# Minibinder design against a Polaromonas HPF/RaiA family protein

The target is an HPF/RaiA family ribosome-associated protein from Polaromonas sp.

Target sequence: MQIIFESREPWLERLRGFAVRRVRQATRPLDWLAPRARVQMSDVQGARDGIDKRCQVELTAEGAGTVVVTSITRDWGSALQSALSRAVRALLLRLQPVRPRRRALAHPR

Starting binder sequence: MTKEEKRKKFAKKREELIDKAAEKYEKLGLGDRFSMVVVFDKNNNLLFASSQTNSIKHTGQLEKELKKILKEKQ

Predicted complex (target, then binder):
């Protein structure tokens, strides 16, 4: 699995190890796909009440396309975890489209 | 163009769309967290977009605005 971390501000590079570790943990259900992960962190200019930590997670897998999740919260941990959780779920749903068991497998005629 | 160069161009286009949508969302002054999920196919076409906030009253408006912004780029 390839994991790319990008910070929009040089001083956010300190978060690379943390971000990579969280990505590996969150994407274990997808290991069989060998997905590409891209994580971007930035500060939101003009943010209110300290809600200024933006984390974007992009997961790409062949056959599923690309899922992008952006989360903005007050802290890097919650922003990253929210983005990862949603990205993993969204990618899994892309790979398991509606399987109408009632149509395909239930009571074939 | 190499596979890597194509991937980077697609990622840049997606980032520009997402940044524009997030900026507009931030200006709406919504609760203390925001999340946006966008799905693209392998040709970088928009397949799905959804947003979520801790403010229920803005959920429908957010999704409409997000889809409008992302659709303009398509």
């Amino acid at each position: 699995m390839q994991i790319i971390f990008e910070s929009r501000e040089p001083w956010l590079e300190r978060l690379r190890g943390f971000a990579v570790r969280r990505v590996r943990q969150a994407t274990r259900p997808l290991d069989w796909l060998a997905p590409r992960a891209r994580v971007q962190m930035s500060d939101v200019q003009g943010a209110r009440d300290g809600i200024d930590k933006r984390c974007q997670v992009e997961l790409t897998a062949e056959g599923a396309g690309t899922v992008v999740v952006t989360s903005i919260t007050r802290d890097w941990g919650s922003a990253l975890q929210s983005a990862l959780s949603r990205a993993v779920r969204a990618l899994l749903l892309r790979l398991q489209p509606v399987r109408p068991r009632r149509r395909a497998l239930a009571h074939p005629r | 163009m190499t596979k890597e160069e194509k991937r980077k161009k697609f990622a840049k286009k997606r980032e520009e769309l997402i940044d524009k949508a997030a900026e507009k969302y931030e200006k709406l002054g919504l609760g203390d967290r925001f999340s946006m999920v966008v799905v693209f196919d392998k040709n970088n076409n928009l397949l799905f977009a959804s947003s979520q906030t801790n403010s229920i009253k803005h959920t429908g408006q957010l999704e409409k605005e997000l889809k409008k912004i992302l659709k303009e780029k398509q």

All structures and shifts in binding described here are computed predictions, not measurements.

## 1. p.Arg7Lys and p.Met36Ser

The first candidate carries p.Arg7Lys and p.Met36Ser, and is predicted to bind far more loosely than the starting baseline. Originally, Arg7 on the binder's first helix lies near the similarly charged target Arg36, while Met36 on its first strand pairs backbone to backbone with target Thr70. The candidate cannot be placed reliably on the target. Serine may remove nonpolar bulk that supports the strand, but neither change is tested alone.

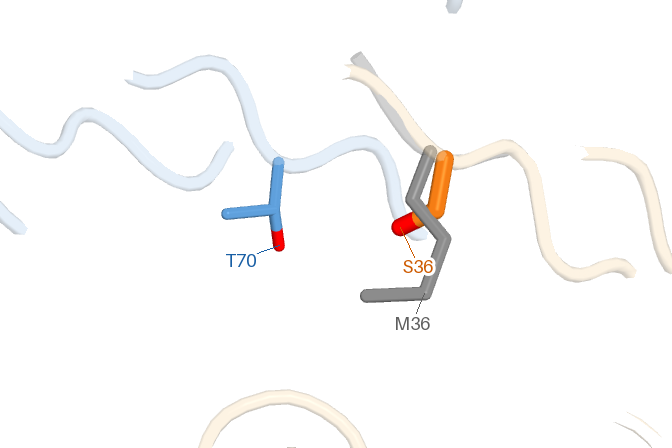
The p.Met36Ser change beside target Thr70, with the old side chain gray, the new one orange and the target blue. Each close-up shows one of several predicted models, with close polar atoms joined by dashes; only those that persist from model to model count as bonds in the text.

## 2. p.Glu4Tyr and p.Glu15Ala

Incorporating p.Glu4Tyr and p.Glu15Ala is expected to reduce affinity, so the baseline stays. On the binder's first helix, Glu4 only grazes target Arg36, whereas Glu15 forms salt bridges with target Arg8 and Arg38 and a hydrogen bond with Gln40. Alanine can make none of these, which may explain why no dependable binding arrangement emerges, although the tyrosine could also contribute.

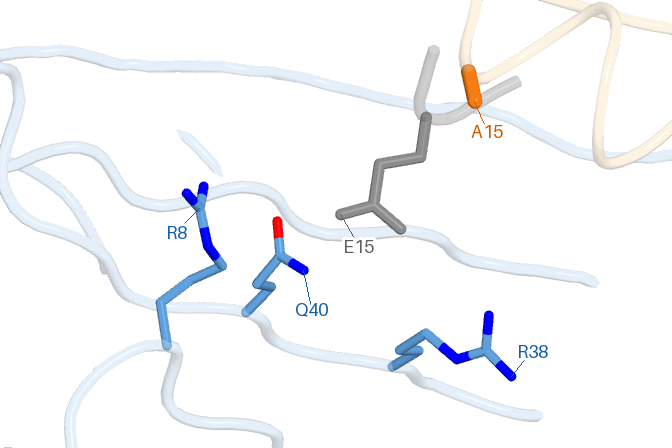
The p.Glu15Ala change with target Arg8, Arg38 and Gln40.

## 3. p.Ala11Tyr and p.Gly31Ile

Together, p.Ala11Tyr and p.Gly31Ile make a binder predicted to be looser than the baseline, and both are dropped. Binder Ala11 originally brushes target Arg38 and Glu58, and binder loop residue Gly31 brushes target Ile51. Bulky replacements might crowd these sites or restrict the loop, but the candidate's placement is too uncertain to tell.

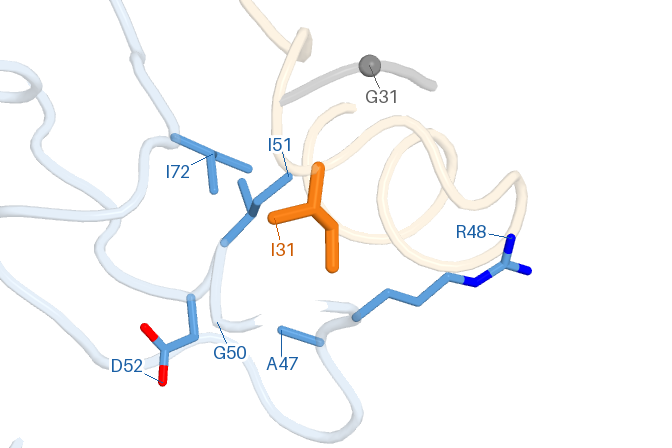
The p.Gly31Ile variant overlaid on the baseline pose, near target Ala47, Arg48, Ile51 and Ile72.

## 4. p.Arg7Tyr and p.Ala11Gln

Here p.Arg7Tyr and p.Ala11Gln are evaluated, and the resulting binder is modelled as far tighter than the baseline. Binder Arg7 holds a positive charge near target Arg36; Tyr7 instead rests against target Arg36 and Thr60 and hydrogen-bonds to Glu58. Binder Gln11 settles against target Arg38, which alanine scarcely reaches. Elsewhere, binder Lys3 gains a salt bridge with target Glu62, though binder Glu15 now approaches the similarly charged target Glu6.

Replacing repulsion with neutral side chains that reach the surface plausibly explains the gain, which belongs to the pair. Both changes enter the baseline.

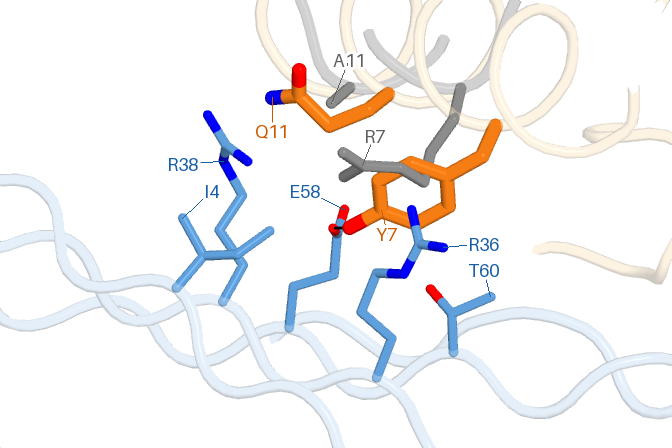
The p.Arg7Tyr and p.Ala11Gln changes among target Ile4, Arg36, Arg38, Glu58 and Thr60.

## 5. p.Leu17Glu

Introducing p.Leu17Glu is predicted to reduce affinity sharply, and leucine stays. Leu17, on the binder's first helix, has no lasting contact with the target, yet with glutamate the complex no longer takes a trustworthy shape. Interface contacts do not explain this. Leucine may support the binder's own hydrophobic core, where a charge would be costly.

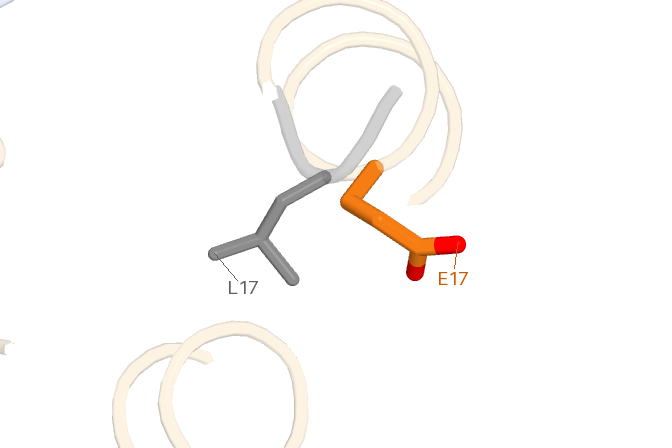
The p.Leu17Glu change, with no target residue close enough to draw.

## 6. p.Tyr25Ser

The p.Tyr25Ser change is expected to make the binder far looser than the baseline, and is discarded. Tyr25, on the binder's first helix, leans against target Ile72. Serine loses that contact, and neighbouring binder Glu26 also loses its contact with target Val44. The aromatic ring probably both covers a nonpolar patch and holds this stretch of helix in position, which a small polar side chain would do poorly.

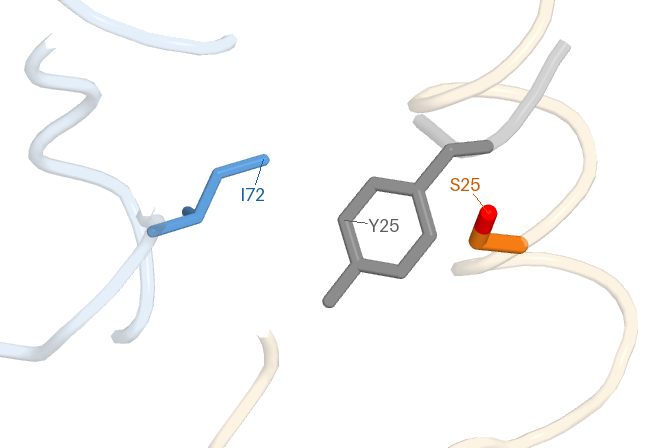
The p.Tyr25Ser change beside target Ile72.

## 7. p.His58Tyr

It is p.His58Tyr that is evaluated next, and the candidate is computed to bind about as tightly as the baseline. Position 58 lies on the binder's second helix, where neither ring makes persistent contact with the target. That fits the neutral outcome, and histidine is retained.

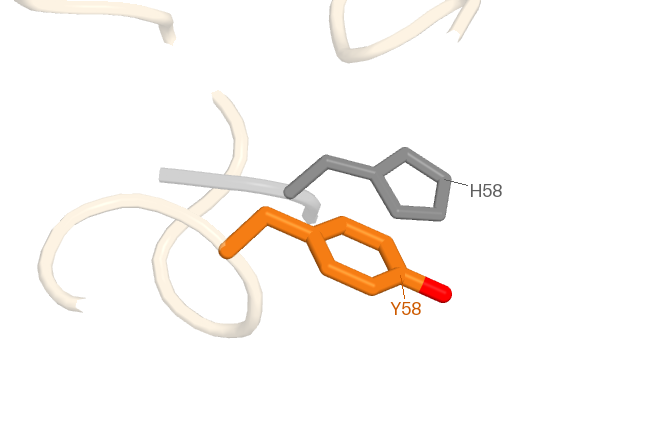
The p.His58Tyr change, with no target residue in drawing range.

## 8. p.Arg33Phe and p.Val37Met

Incorporating p.Arg33Phe and p.Val37Met greatly reduces predicted affinity, so the baseline stands. Binder loop residue Arg33 originally skims target Ile51, Ile72 and Thr73, and binder strand residue Val37 sits against target Val69. The candidate docks differently, with neither new side chain steadily engaging the target. Trading a charged loop residue for an aromatic one may favor that rearrangement, but this pair alone cannot assign the cause.

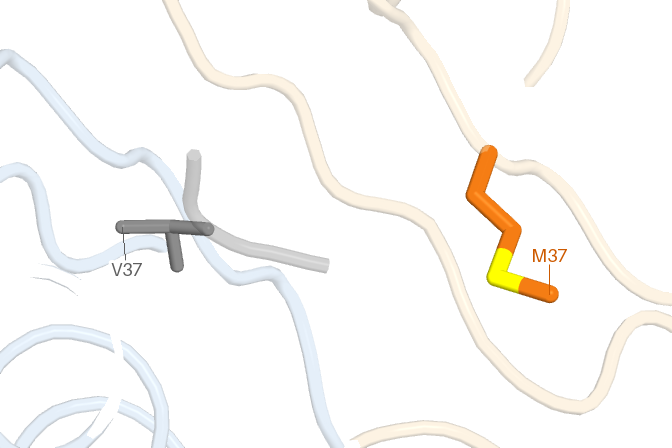
The p.Val37Met change, with the old binder overlaid on the new pose and no target residue near enough to draw.

## 9. p.Phe10Tyr and p.Leu17Glu

Combining p.Phe10Tyr and p.Leu17Glu makes the modelled binder far looser than the baseline, and the pair is dropped. Neither position on the binder's first helix consistently touches the target, before or after. Since p.Leu17Glu alone causes a large predicted loss in candidate 5, it could account for this one, leaving the effect of Tyr10 unknown.

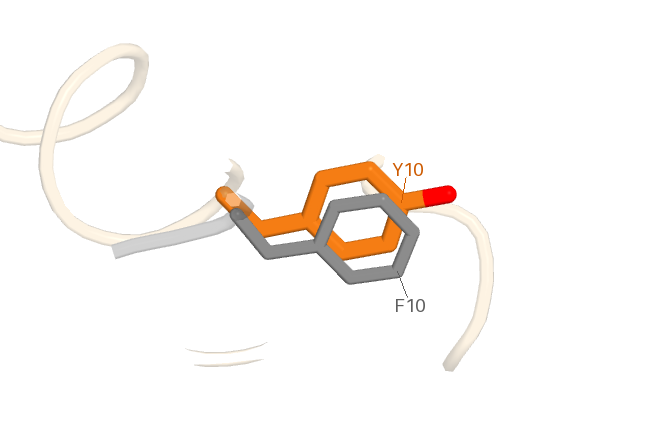
The p.Phe10Tyr change, without any target residue close enough to show.

## 10. p.Val37Met

Now p.Val37Met is evaluated alone, and the result is predicted to bind about as tightly as the baseline, which keeps valine. On the binder strand, Val37 meets target Val69, while the longer methionine also reaches target Val67 and Ala90. Wider nonpolar contact therefore need not improve a design. The loss in candidate 8 probably comes from p.Arg33Phe or from the combination.

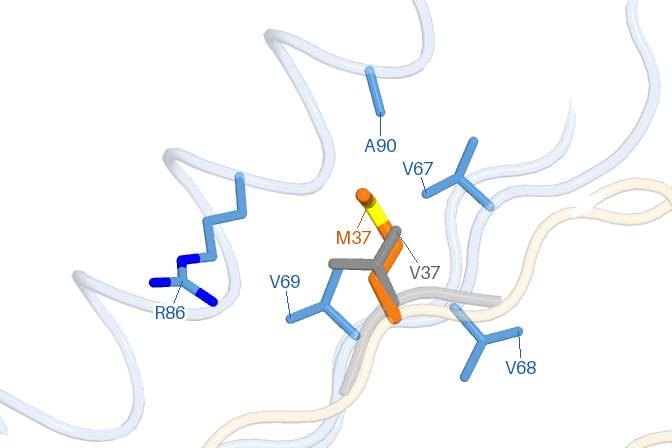
The p.Val37Met change with target Val67, Val68, Val69, Arg86 and Ala90.

## 11. p.Met36Phe and p.Lys42Val

Adding p.Met36Phe and p.Lys42Val is expected to lower affinity, and neither is kept. Binder Phe36 preserves the backbone hydrogen bond with target Thr70 and also presses against that residue. In a binder loop, Val42 retains lysine's contact with target Gly63 and adds Ala64. Binder Ile18 gains contact with target Val68, but binder Tyr7 loses its hydrogen bond to target Glu58. The added packing may come at the cost of shifting the helix.

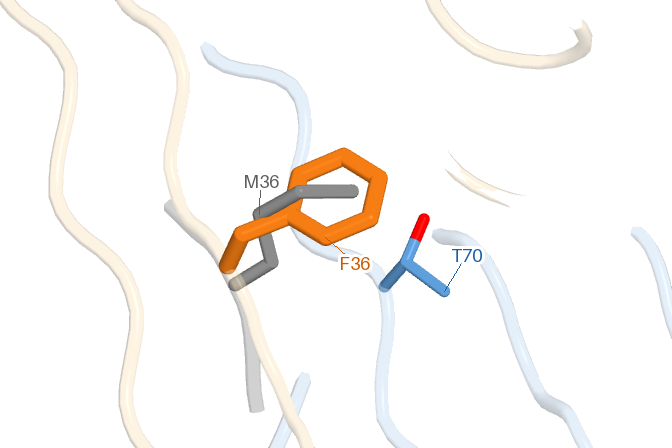
The p.Met36Phe change beside target Thr70.

## 12. p.Glu26Tyr

The p.Glu26Tyr change is predicted to make the binder tighter than the baseline, and is carried forward. On the binder's first helix, Glu26 contacts only target Val44. Tyrosine lies against target Val44, Ala47, Arg48, Ile51 and Ile72 and hydrogen-bonds to the backbone of Arg48 and Ile51, while its own backbone bonds to Arg48. A broad ring with a polar tip appears to suit this target loop, which offers both nonpolar surface and available backbone groups.

Farther away, binder Gln11 gains packing and a hydrogen bond with target Glu58, and binder Lys12 a salt bridge with target Glu6. Binder Lys3 and Glu4 lose their salt bridges, and binder Tyr7 parts from target Arg36.

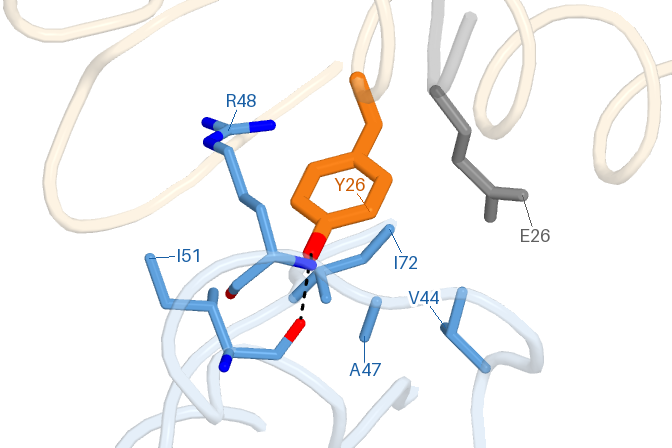
The p.Glu26Tyr change among target Val44, Ala47, Arg48, Ile51 and Ile72, with the old binder overlaid on the new pose.

## 13. p.Leu30Lys and p.Val39Leu

This candidate tests p.Leu30Lys and p.Val39Leu, and is computed to bind more loosely than the baseline, so both are discarded. Binder loop position 30 only grazes target Arg48 either way, and binder strand position 39 keeps its contacts with target Val67 and Arg94. Binder Gln11 stops packing against target Glu58, and binder Lys12 moves away from target Glu6 and Arg38. Lysine near an arginine, or extra bulk on the strand, could be responsible; the contacts do not settle it.

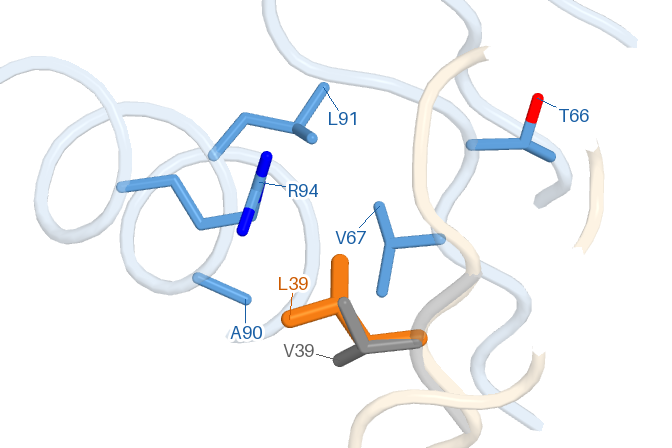
The p.Val39Leu change with target Thr66, Val67, Ala90, Leu91 and Arg94.

## 14. p.Met36Lys

Incorporating p.Met36Lys is predicted to cut affinity severely, so methionine stays. Binder Met36 pairs with the backbone of target Thr70, but the lysine candidate has no credible docked arrangement. Lysine could form the same backbone bond, which points to its charged side chain. Alongside the serine and phenylalanine candidates, each carrying another change, this suggests a preference for a flexible, nonpolar residue of methionine's size.

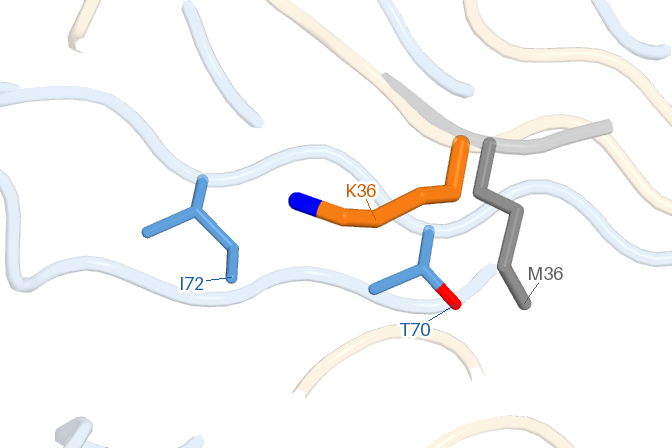
The p.Met36Lys variant overlaid on the baseline pose, beside target Thr70 and Ile72.

## 15. p.Glu23Phe and p.Ser35Phe

Together, p.Glu23Phe and p.Ser35Phe leave predicted binding about level with the baseline, and are not adopted. Binder helix position 23 exchanges a salt bridge with target Arg54 for nonpolar contact with target Val44. Binder strand position 35 still lies against target Arg86 but loses its hydrogen bond. Binder Asp19 takes up a salt bridge with target Arg54, while binder Gln11 and Lys12 lose the same contacts as in candidate 13. Gains and losses seem to cancel.

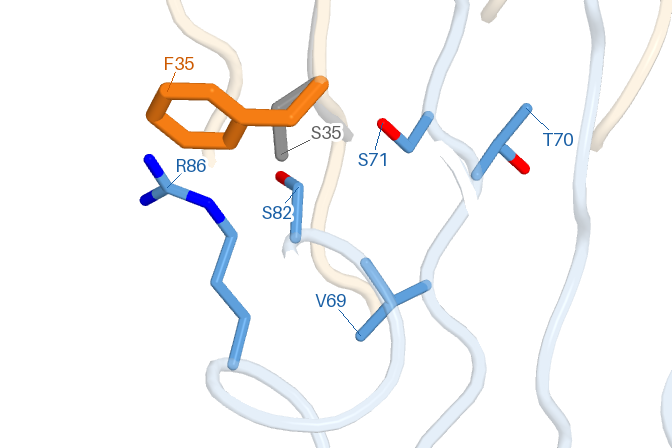
The p.Ser35Phe change with target Val69, Thr70, Ser71, Ser82 and Arg86.

## 16. p.Phe10Tyr and p.Val37Met

Under evaluation are p.Phe10Tyr and p.Val37Met, and the resulting binder is predicted to be tighter than the baseline, so both are kept. Binder Met37 retains valine's contacts with target Val69 and Arg86 and extends to Ala90, while binder position 10 still has no stable target contact. Binder Lys3 and Glu4 regain salt bridges with target Glu62 and Arg36, respectively, and binder Tyr7 returns to target Arg36. Binder Gln11 releases target Glu58, and binder Lys12 releases target Glu6.

Methionine alone is neutral on an earlier baseline, and Tyr10 is never tested alone, so neither can take sole credit.

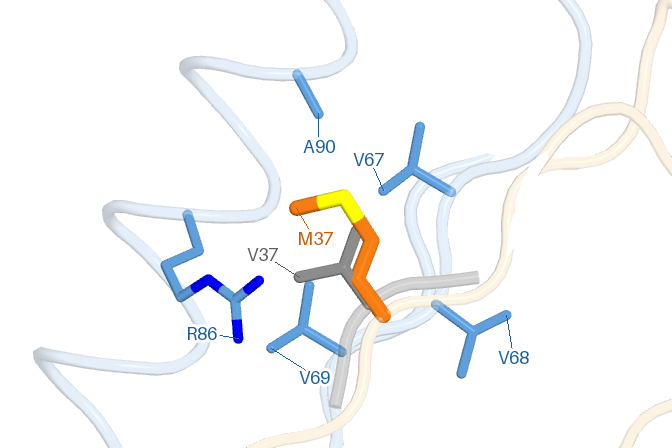
The p.Val37Met change amid target Val67, Val68, Val69, Arg86 and Ala90.

## The final design and what the predictions favor

Candidate 16 is the best overall, with far stronger predicted binding than the start and a confidently modelled interface. It carries p.Arg7Tyr, p.Phe10Tyr, p.Ala11Gln, p.Glu26Tyr and p.Val37Met.

Final binder sequence: MTKEEKYKKYQKKREELIDKAAEKYYKLGLGDRFSMMVVFDKNNNLLFASSQTNSIKHTGQLEKELKKILKEKQ

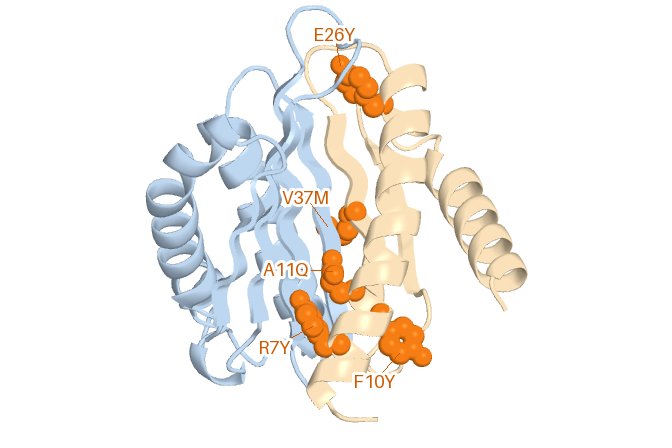
The final complex, with the target pale blue, the binder pale orange and side chains that differ from the start as orange spheres.

The predictions favor a binder strand whose Phe34, Met36, Val38 and Phe40 pair with the backbone of target Ile72, Thr70, Val68 and Thr66. Along that binder strand, methionine is preferred at 36, valine or methionine fits at 37, and valine serves at 39.

On the binder's first helix, they favor neutral Tyr7 and Gln11 against target Arg36 and Arg38, and tyrosine at 26 to pack and hydrogen-bond along the target loop from Val44 to Ile51. Complementary charges complete this face: binder Glu4, Glu15 and Asp19 meet target arginines, while binder Lys3 and Arg14 meet target glutamates.

They disfavor placing glutamate at binder position 17 or lysine at 36, and shrinking binder Tyr25 to serine. Bulky hydrophobic residues at binder loop positions 31 and 33, and removal of the Glu15 charge, also look best avoided, although that evidence comes only from paired changes.